Interviewer: The target is a helix-turn-helix transcriptional regulator from Bacilli: MSNFGSDVFEELERKGITQRQLAQALGISAPYLNDILNGRREATLQKERIKAYLKEKEEAKHGQR

The starting antibody Fv, with its heavy (HC) and light (LC) chains each numbered sequentially, is: VH: QVQLVESGGGVVRPGRSLRLSCAASGFTFSSYTMNWVRQAPGKGLEWVAYIYDDGNVKYYRDSVKGRFTISRDDSKNTLYLQMNSLRTEDTAVYYCARDDYSDNGSTYQSIGFAVWGLGTTVTVSS VL: DIVMTQSPLSLSVTPGEPASISCRSSQSLLSNQGNNFLDWYLQKPGHSPQLLIYLASNRFSGVPDRFSGSGSGTEYTLKISRVEAEDVGVYYCMQSFSDLLTFGQGTKLEIK

Backbone model:
């Protein structure tokens, strides 16, 4: 099973999105986001918001009709 | 110059309250996660609480949870620790500490407690 | 809570000689990104603590290069290649891997 934080970091790199940009988009502290991605916080709700945001960016990139 | 100055310590009986302040200067206070660390006489360092830079998320050591409240007022560049229901084991020097980081756009790196105040003494005795 | 255990608790060193302090954690401090969330602090007599090493091996700005940190997972070491008089004090490791931060009990370094 993939590590959530590692999967997110790979996707951010691939999409050219910084951790600070992600934190700003989610309206949370950049240090807090970094702690979540390093596995230091359970933050289930925030993890769901991260997944939704990245999926939205993937769909927008492909020009979905 | 970067500086942290604690105040509000004193001598109180068990069950009473104190509010500690930490005045920050020489840096953008609102950009940093802040901590309280204490040291009982003749003992080691003990982390107490931290609050993230946006003030929304806070963590406490178990022994103070429900009794202590960390807060910040970025307009006054001040960190606070409200200490209720004080116990003799809360007797210590209380330090505030700035949790540093570097962020070059793509890479965020935690650095640790790079700036400390001089401490304020809290004595809880009957 | 993650328990941090330092060894030795007291150390007496002749100036110019090396010193080594170890720190063991009850759980791994290695993050899913490969960072070891272990810092080292020095508290000189009568002073506030000061940061020496962060993320196990990174020397903080202004810290002399005679200080070095190493280790991963559950075992960490701080080394001083040549102890000087100004190095006297109590050394603490601290983990920041957990949301509840913990220090080791401290190692007092004295000069013979």
């Amino acid at each position: 099973m993939s590590n959530f934080g590692s999967d997110v970091f790979e996707e951010l790199e691939r999409k050219g999105i910084t951790q600070r940009q992600l934190a700003q988009a989610l309206g949370i502290s950049a240090p807090y986001l970094n702690d979540i991605l390093n596995g230091r916080r359970e933050a289930t709700l925030q993890k769901e918001r991260i997944k939704a945001y990245l999926k939205e960016k993937e769909e927008a990139k492909h020009g979905q009709r | 110059q970067v500086q942290l100055v604690e105040s509000g310590g004193g001598v109180v009986r068990p069950g009473r309250s104190l509010r500690l302040s930490c005045a920050a200067s020489g840096f953008t206070f609102s950009s940093y996660t802040m901590n309280w660390v204490r040291q009982a006489p003749g003992k080691g360092l003990e982390w107490v609480a931290y609050i993230y830079d946006d003030g929304n998320v806070k963590y406490y050591r178990d022994s103070v949870k429900g009794r202590f409240t960390i807060s910040r007022d970025d307009s006054k560049n001040t960190l606070y620790l409200q200490m209720n229901s004080l116990r003799t084991e809360d007797t210590a020097v209380y330090y505030c500490a700035r949790d540093d980081y570097s962020d070059n756009g793509s890479t965020y790196q935690s650095i640790g407690f790079a700036v400390w105040g001089l401490g304020t003494t809290v004595t809880v005795s009957s | 809570d993650i328990v941090m255990t330092q060894s030795p608790l007291s150390l007496s060193v002749t100036p110019g000689e090396p010193a080594s302090i170890s720190c063991r954690s009850s759980q791994s401090l290695l993050s899913n990104q490969g960072n070891n969330f272990l810092d080292w602090y020095l508290q000189k007599p009568g002073h506030s603590p000061q940061l020496l090493i962060y993320l196990a091996s990174n020397r903080f700005s202004g810290v002399p290069d005679r200080f070095s940190g190493s280790g991963s997972g559950t075992e960490y070491t701080l080394k001083i290649s040549r102890v000087e008089a100004e190095d006297v004090g109590v050394y603490y490791c601290m983990q920041s891997f957990s949301d509840l931060l913990t220090f080791g009990q401290g190692t007092k370094l004295e000069i013979k």

Designer: All the structures and binding effects here are computed predictions, not measurements.

Interviewer: The first step pairs LC Q33M with LC F37Q, both in CDR-L1. What happens?

Designer: Predicted binding is reduced. In the parent sequence, LC Q33 rests against target F9 and N38, and LC F37 against target N38 and R40. The mutant cannot be placed reliably on the target, and neither mutation can be blamed separately. Both are dropped.

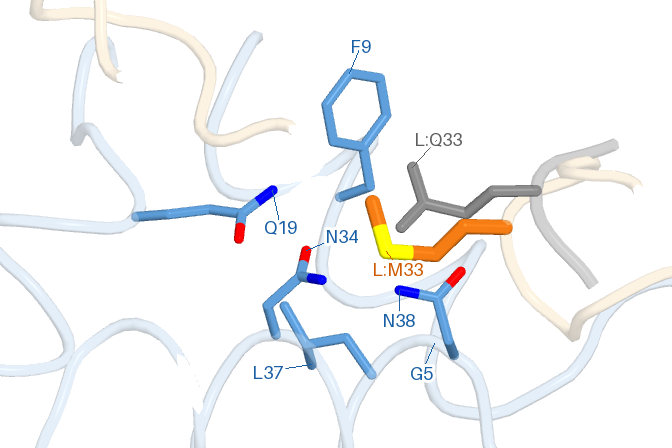
LC Q33M is shown with target G5, F9, Q19, N34, L37 and N38, with the old side chain gray, the new one orange and target residues blue. Dashes in these pictures mark polar contacts in a single prediction; the text follows the consensus of the predictions, so the two can differ.

Interviewer: What about HC Y50K, in CDR-H2?

Designer: It is predicted to weaken binding, so tyrosine stays. HC Y50 hydrogen-bonds to target R41. Lysine would bring a positive charge toward that arginine, a plausible drawback, though the mutant's position is too uncertain to confirm it.

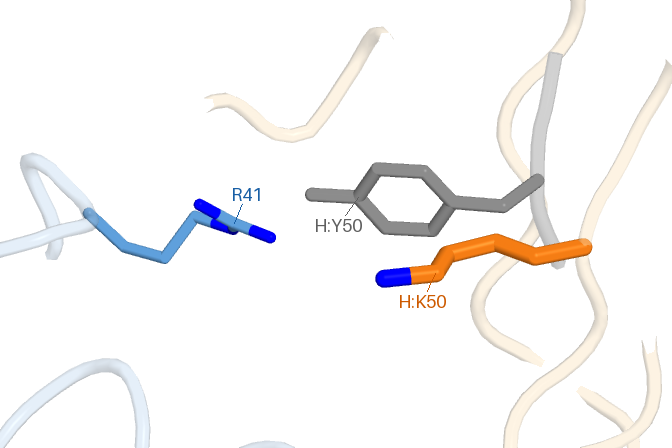
HC Y50K is shown with target R41.

Interviewer: And LC F37W on its own?

Designer: Predicted binding is essentially unchanged. Tryptophan lies against target N38 and R40 just as phenylalanine does, while LC S31 loses its packing against target N38. The larger ring finds no new partner, and the parent sequence stands.

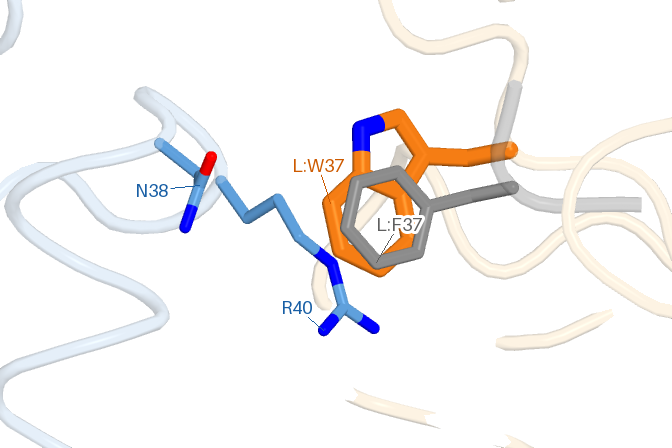
LC F37W appears with target N38 and R40.

Interviewer: How does HC Y101R, in CDR-H3, fare?

Designer: Predicted affinity increases. The tyrosine only grazes target R20, whereas arginine sits against target P31 and forms a salt bridge with target D35. That pairing probably outweighs the nearby positive charge of target R40. Elsewhere, HC Y50 gains packing against target R41, HC Y108 meets target A30, and HC S110 hydrogen-bonds to target R40, although LC S31 loosens from target N38. HC Y101R joins the parent sequence.

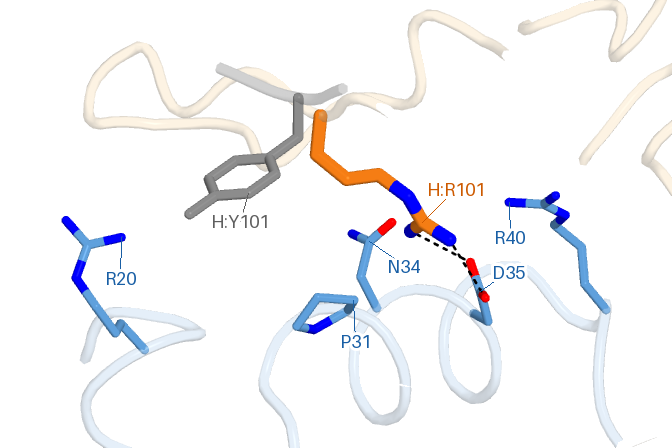
HC Y101R is shown among target R20, P31, N34, D35 and R40.

Interviewer: What does LC F97W do in CDR-L3?

Designer: It leaves predicted binding about the same. Phenylalanine only skims target R40 and R41, while tryptophan settles against target N38, G39 and R40. However, HC Y50 loses its packing against target R41, which may offset the gain. The mutation is not kept.

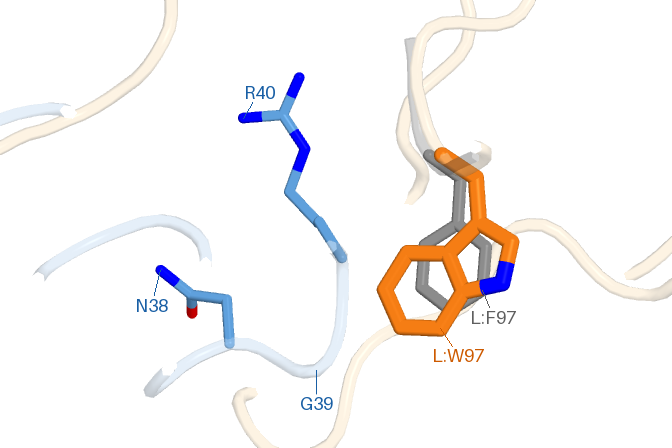
LC F97W appears beside target N38, G39 and R40.

Interviewer: Back in CDR-L1, what comes of LC S31L?

Designer: It is expected to reduce affinity sharply, so serine remains. The serine makes only marginal contact with target N38, and leucine lies against target N38 and G39, so the contacts alone do not explain the drop. Perhaps a bulky hydrophobic group suits this polar helix end poorly.

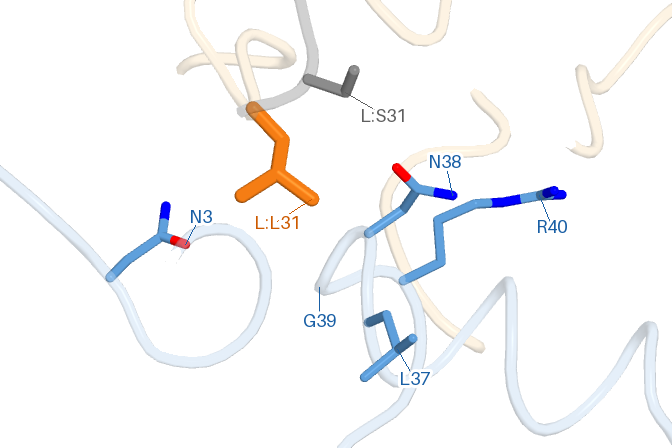
LC S31L is shown with target N3, L37, N38, G39 and R40.

Interviewer: The next step combines HC D54P in CDR-H2 with LC N32R in CDR-L1. What is the result?

Designer: Predicted binding is greatly reduced. Proline touches target I28 and S29 but cannot reproduce the aspartate's hydrogen bond to the S29 backbone. Neighboring HC D53 now bonds to target S29 through its backbone instead of its side chain, and leaves target P31. LC N32 hydrogen-bonds to the backbone of target S2 and L37 and touches target N38, whereas arginine merely rests on target M1 and N3. Lost hydrogen bonds at either site could be responsible, and both mutations are discarded.

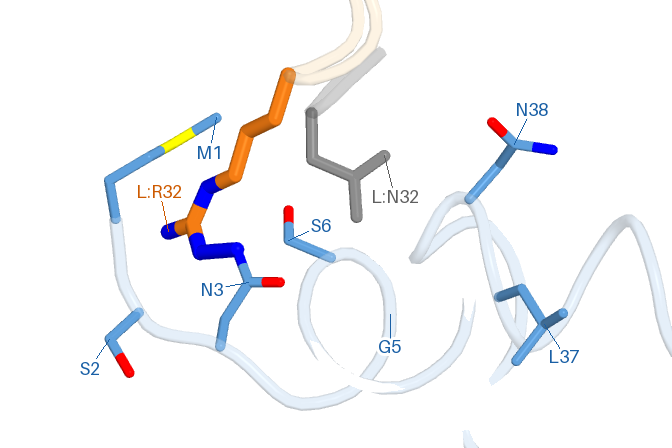
LC N32R is shown with target M1, S2, N3, G5, S6, L37 and N38.

Interviewer: What about HC S106Y with HC Y108R, both in CDR-H3?

Designer: The pair is predicted to impair binding severely and is set aside. HC S106 only brushes target Q19, but HC Y108 covers target A30, P31 and N34, and its backbone hydrogen-bonds to that asparagine. Losing this ring may be costly, but the mutant has no dependable modelled position and the two effects cannot be separated.

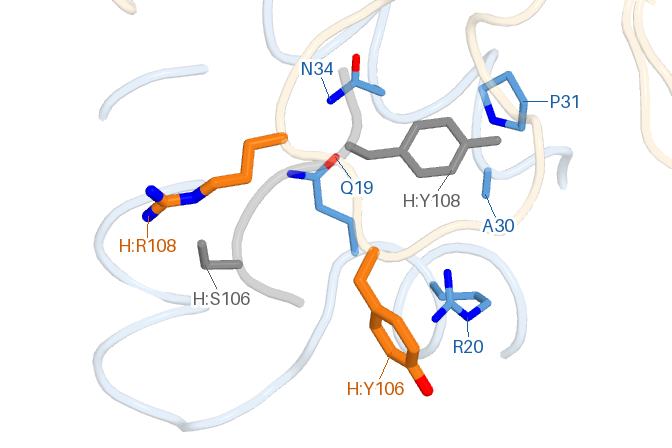
HC Y108R and HC S106Y are laid onto the earlier design's pose, with target Q19, R20, A30, P31 and N34.

Interviewer: And HC Y52I, in CDR-H2?

Designer: Predicted affinity decreases steeply, so tyrosine is retained. It lies against target P31, Y32 and D35 and hydrogen-bonds to target D35 and R41. No reliable arrangement emerges for the mutant, but isoleucine has neither the flat ring nor the hydroxyl, which likely explains the loss.

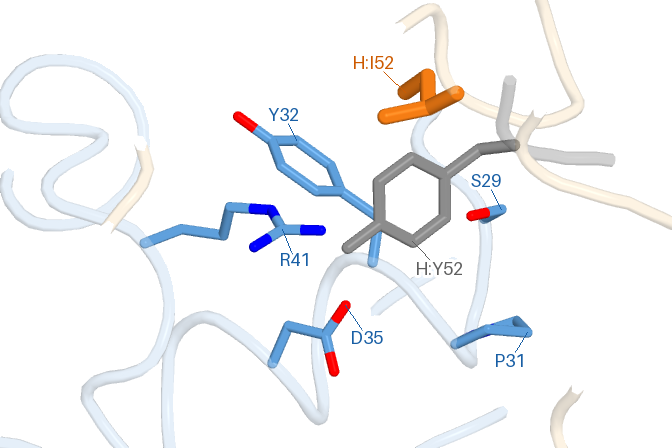
HC Y52I appears with target S29, P31, Y32, D35 and R41.

Interviewer: What follows from HC D54E together with HC S110E, in CDR-H3?

Designer: They are predicted to weaken binding, and neither is kept. HC E54 still touches target S29 but loses the hydrogen bond to its backbone. HC E110 turns a hydrogen bond with target R40 into a salt bridge, yet also approaches the negative target D35. Either the lost bond or that repulsion could outweigh the new attraction.

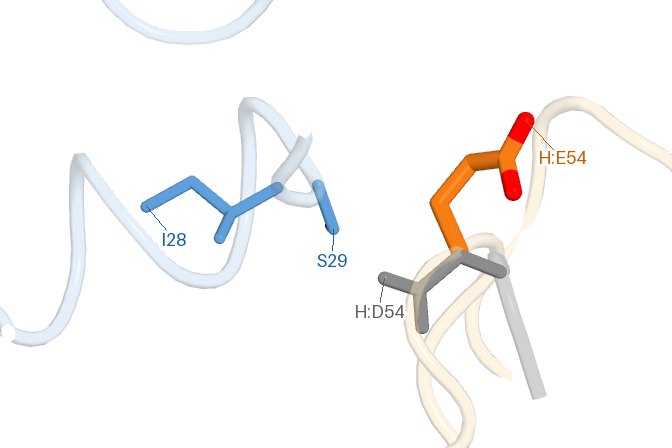
HC D54E is shown with target I28 and S29.

Interviewer: How about HC D54M with LC S31L?

Designer: Predicted binding is strongly reduced, and the parent sequence stands. The mutant's placement is uncertain, though methionine would presumably give up the hydrogen bond to the target S29 backbone. Since LC S31L, beside target N38, causes a large drop by itself, this step says little about methionine.

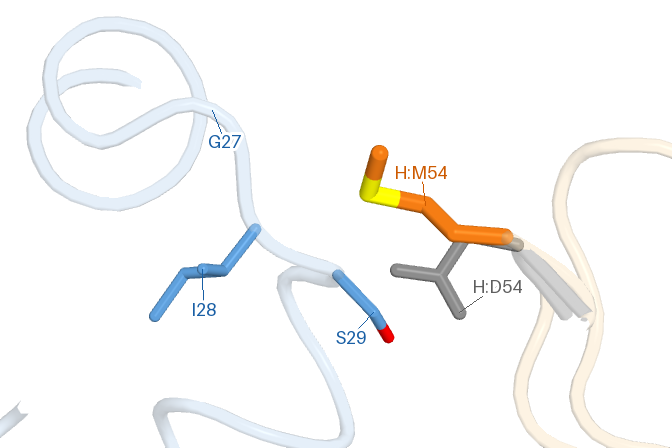
HC D54M appears with target G27, I28 and S29.

Interviewer: Returning to CDR-L3, what does LC F97Q do?

Designer: It is expected to enhance affinity, and it enters the parent sequence. Like phenylalanine, glutamine only skims target R40 and R41, adding a faint contact with target G39. Farther away, the HC S106 backbone gains a hydrogen bond to target Q19 and HC Y108 meets the same residue, while HC S110 loses its bond to target R40. The local contacts explain little, so the benefit may be indirect.

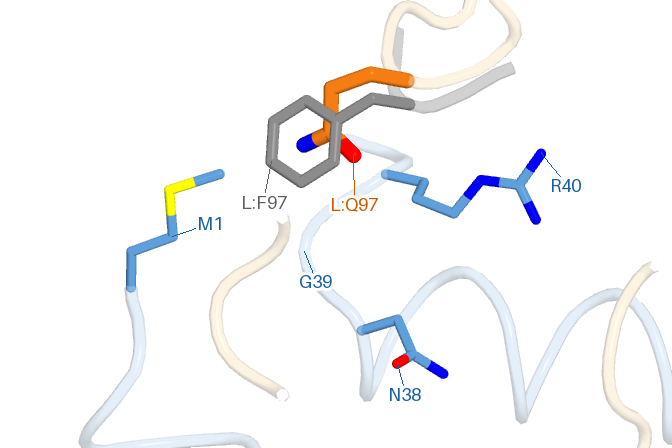
LC F97Q is shown with target M1, N38, G39 and R40.

Interviewer: In the same loop, what about LC S96W with LC Q97D?

Designer: Predicted affinity decreases markedly, so both are rejected. LC S96 hydrogen-bonds to target R40 through both backbone and side chain, and tryptophan replaces the side-chain bond with packing. LC D97 stays at the fringe, near target G39 and R40. LC D99 trades packing for a salt bridge with target R41, and HC S106 loses its bond to target Q19. The missing serine hydroxyl may matter, but neither mutation is isolated.

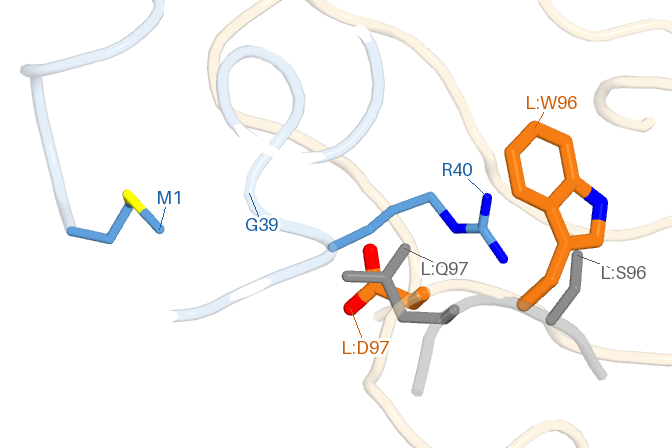
LC S96W and LC Q97D appear with target M1, G39 and R40.

Interviewer: What is the effect of LC F60A, in CDR-L2?

Designer: Predicted binding is practically unchanged. Neither residue has a lasting contact with the target. HC S110 regains its hydrogen bond to target R40 without evident benefit, and the mutation is not carried forward.

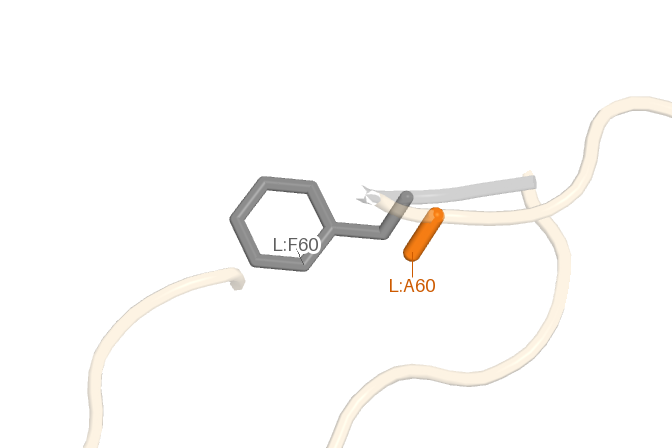
LC F60A is shown with no target residue close enough to draw.

Interviewer: Suppose HC D53N, in CDR-H2, is paired with LC F37Y?

Designer: That is predicted to weaken binding greatly, and the pair is dropped. Asparagine preserves the hydrogen bond to target S29 and the contact with target P31, while tyrosine keeps target R40 and adds target N38. The losses lie elsewhere: HC S106 and HC Y108 lose their interactions with target Q19, and LC D99 its packing against target R41. The mutated residues' own contacts offer no clear explanation.

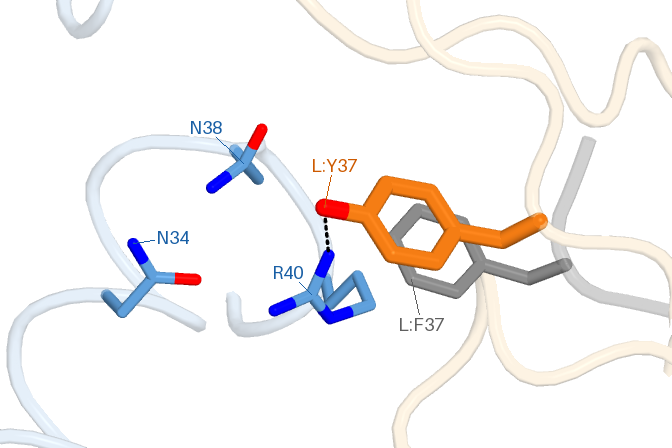
LC F37Y is shown with target N34, N38 and R40.

Interviewer: And LC F37Y paired with LC L100H, in CDR-L3?

Designer: Predicted binding is improved, and both join the parent sequence. Tyrosine rests against target R40 as phenylalanine does, and neither leucine nor histidine at LC 100 holds a contact with the target. The contacts do not account for the gain, and neither mutation can be credited alone.

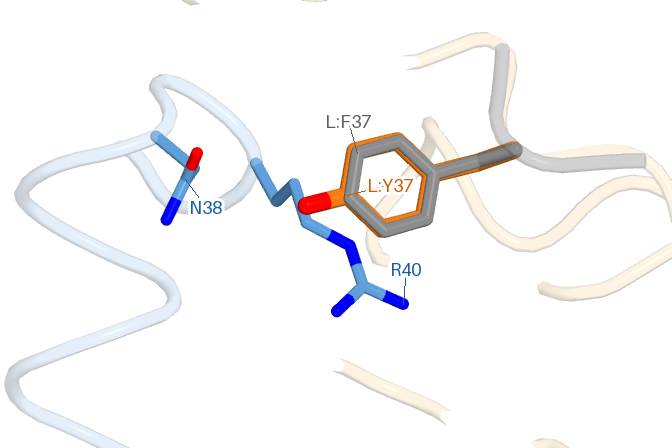
LC F37Y appears with target N38 and R40.

Interviewer: Which design comes out best overall?

Designer: The one carrying HC Y101R, LC F37Y, LC F97Q and LC L100H. Its predicted binding is greatly improved over the start, with moderate confidence in the modelled interface. Its sequence is: VH: QVQLVESGGGVVRPGRSLRLSCAASGFTFSSYTMNWVRQAPGKGLEWVAYIYDDGNVKYYRDSVKGRFTISRDDSKNTLYLQMNSLRTEDTAVYYCARDDRSDNGSTYQSIGFAVWGLGTTVTVSS VL: DIVMTQSPLSLSVTPGEPASISCRSSQSLLSNQGNNYLDWYLQKPGHSPQLLIYLASNRFSGVPDRFSGSGSGTEYTLKISRVEAEDVGVYYCMQSQSDHLTFGQGTKLEIK

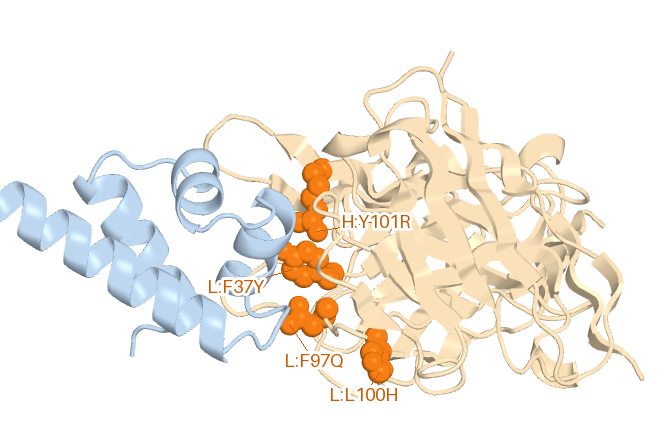
The whole final complex is shown with the target pale blue, the binder pale orange and the side chains that differ from the start as orange spheres.

Interviewer: So what does this target want from a binder?

Designer: The predictions favor aromatic and polar groups around the target helix bearing P31, Y32 and D35. Tyrosine at HC 52 supplies both packing and hydrogen bonds, and arginine at HC 101 pairs with target D35. Tyrosine at HC 50 bonds to target R41. The best design also keeps HC Y108 spread across target Q19, R20, A30, P31 and N34, HC D103 paired with target R20, and HC D53 and D54 beside target S29, though no step isolates their contributions.

Along target N38 to R41, the predictions favor a small serine at LC 31, glutamine over phenylalanine at LC 97, and an aromatic ring at LC 37, with tyrosine there supported only alongside LC H100. LC N32, Q33 and S96 provide further hydrogen bonds.

They argue against lysine at HC 50, isoleucine at HC 52 and leucine at LC 31. Less directly, they discourage replacing HC D54 or HC Y108, or placing an acid near target D35. Extra bulk is not enough, since tryptophan at LC 37 or LC 97 brings no predicted gain.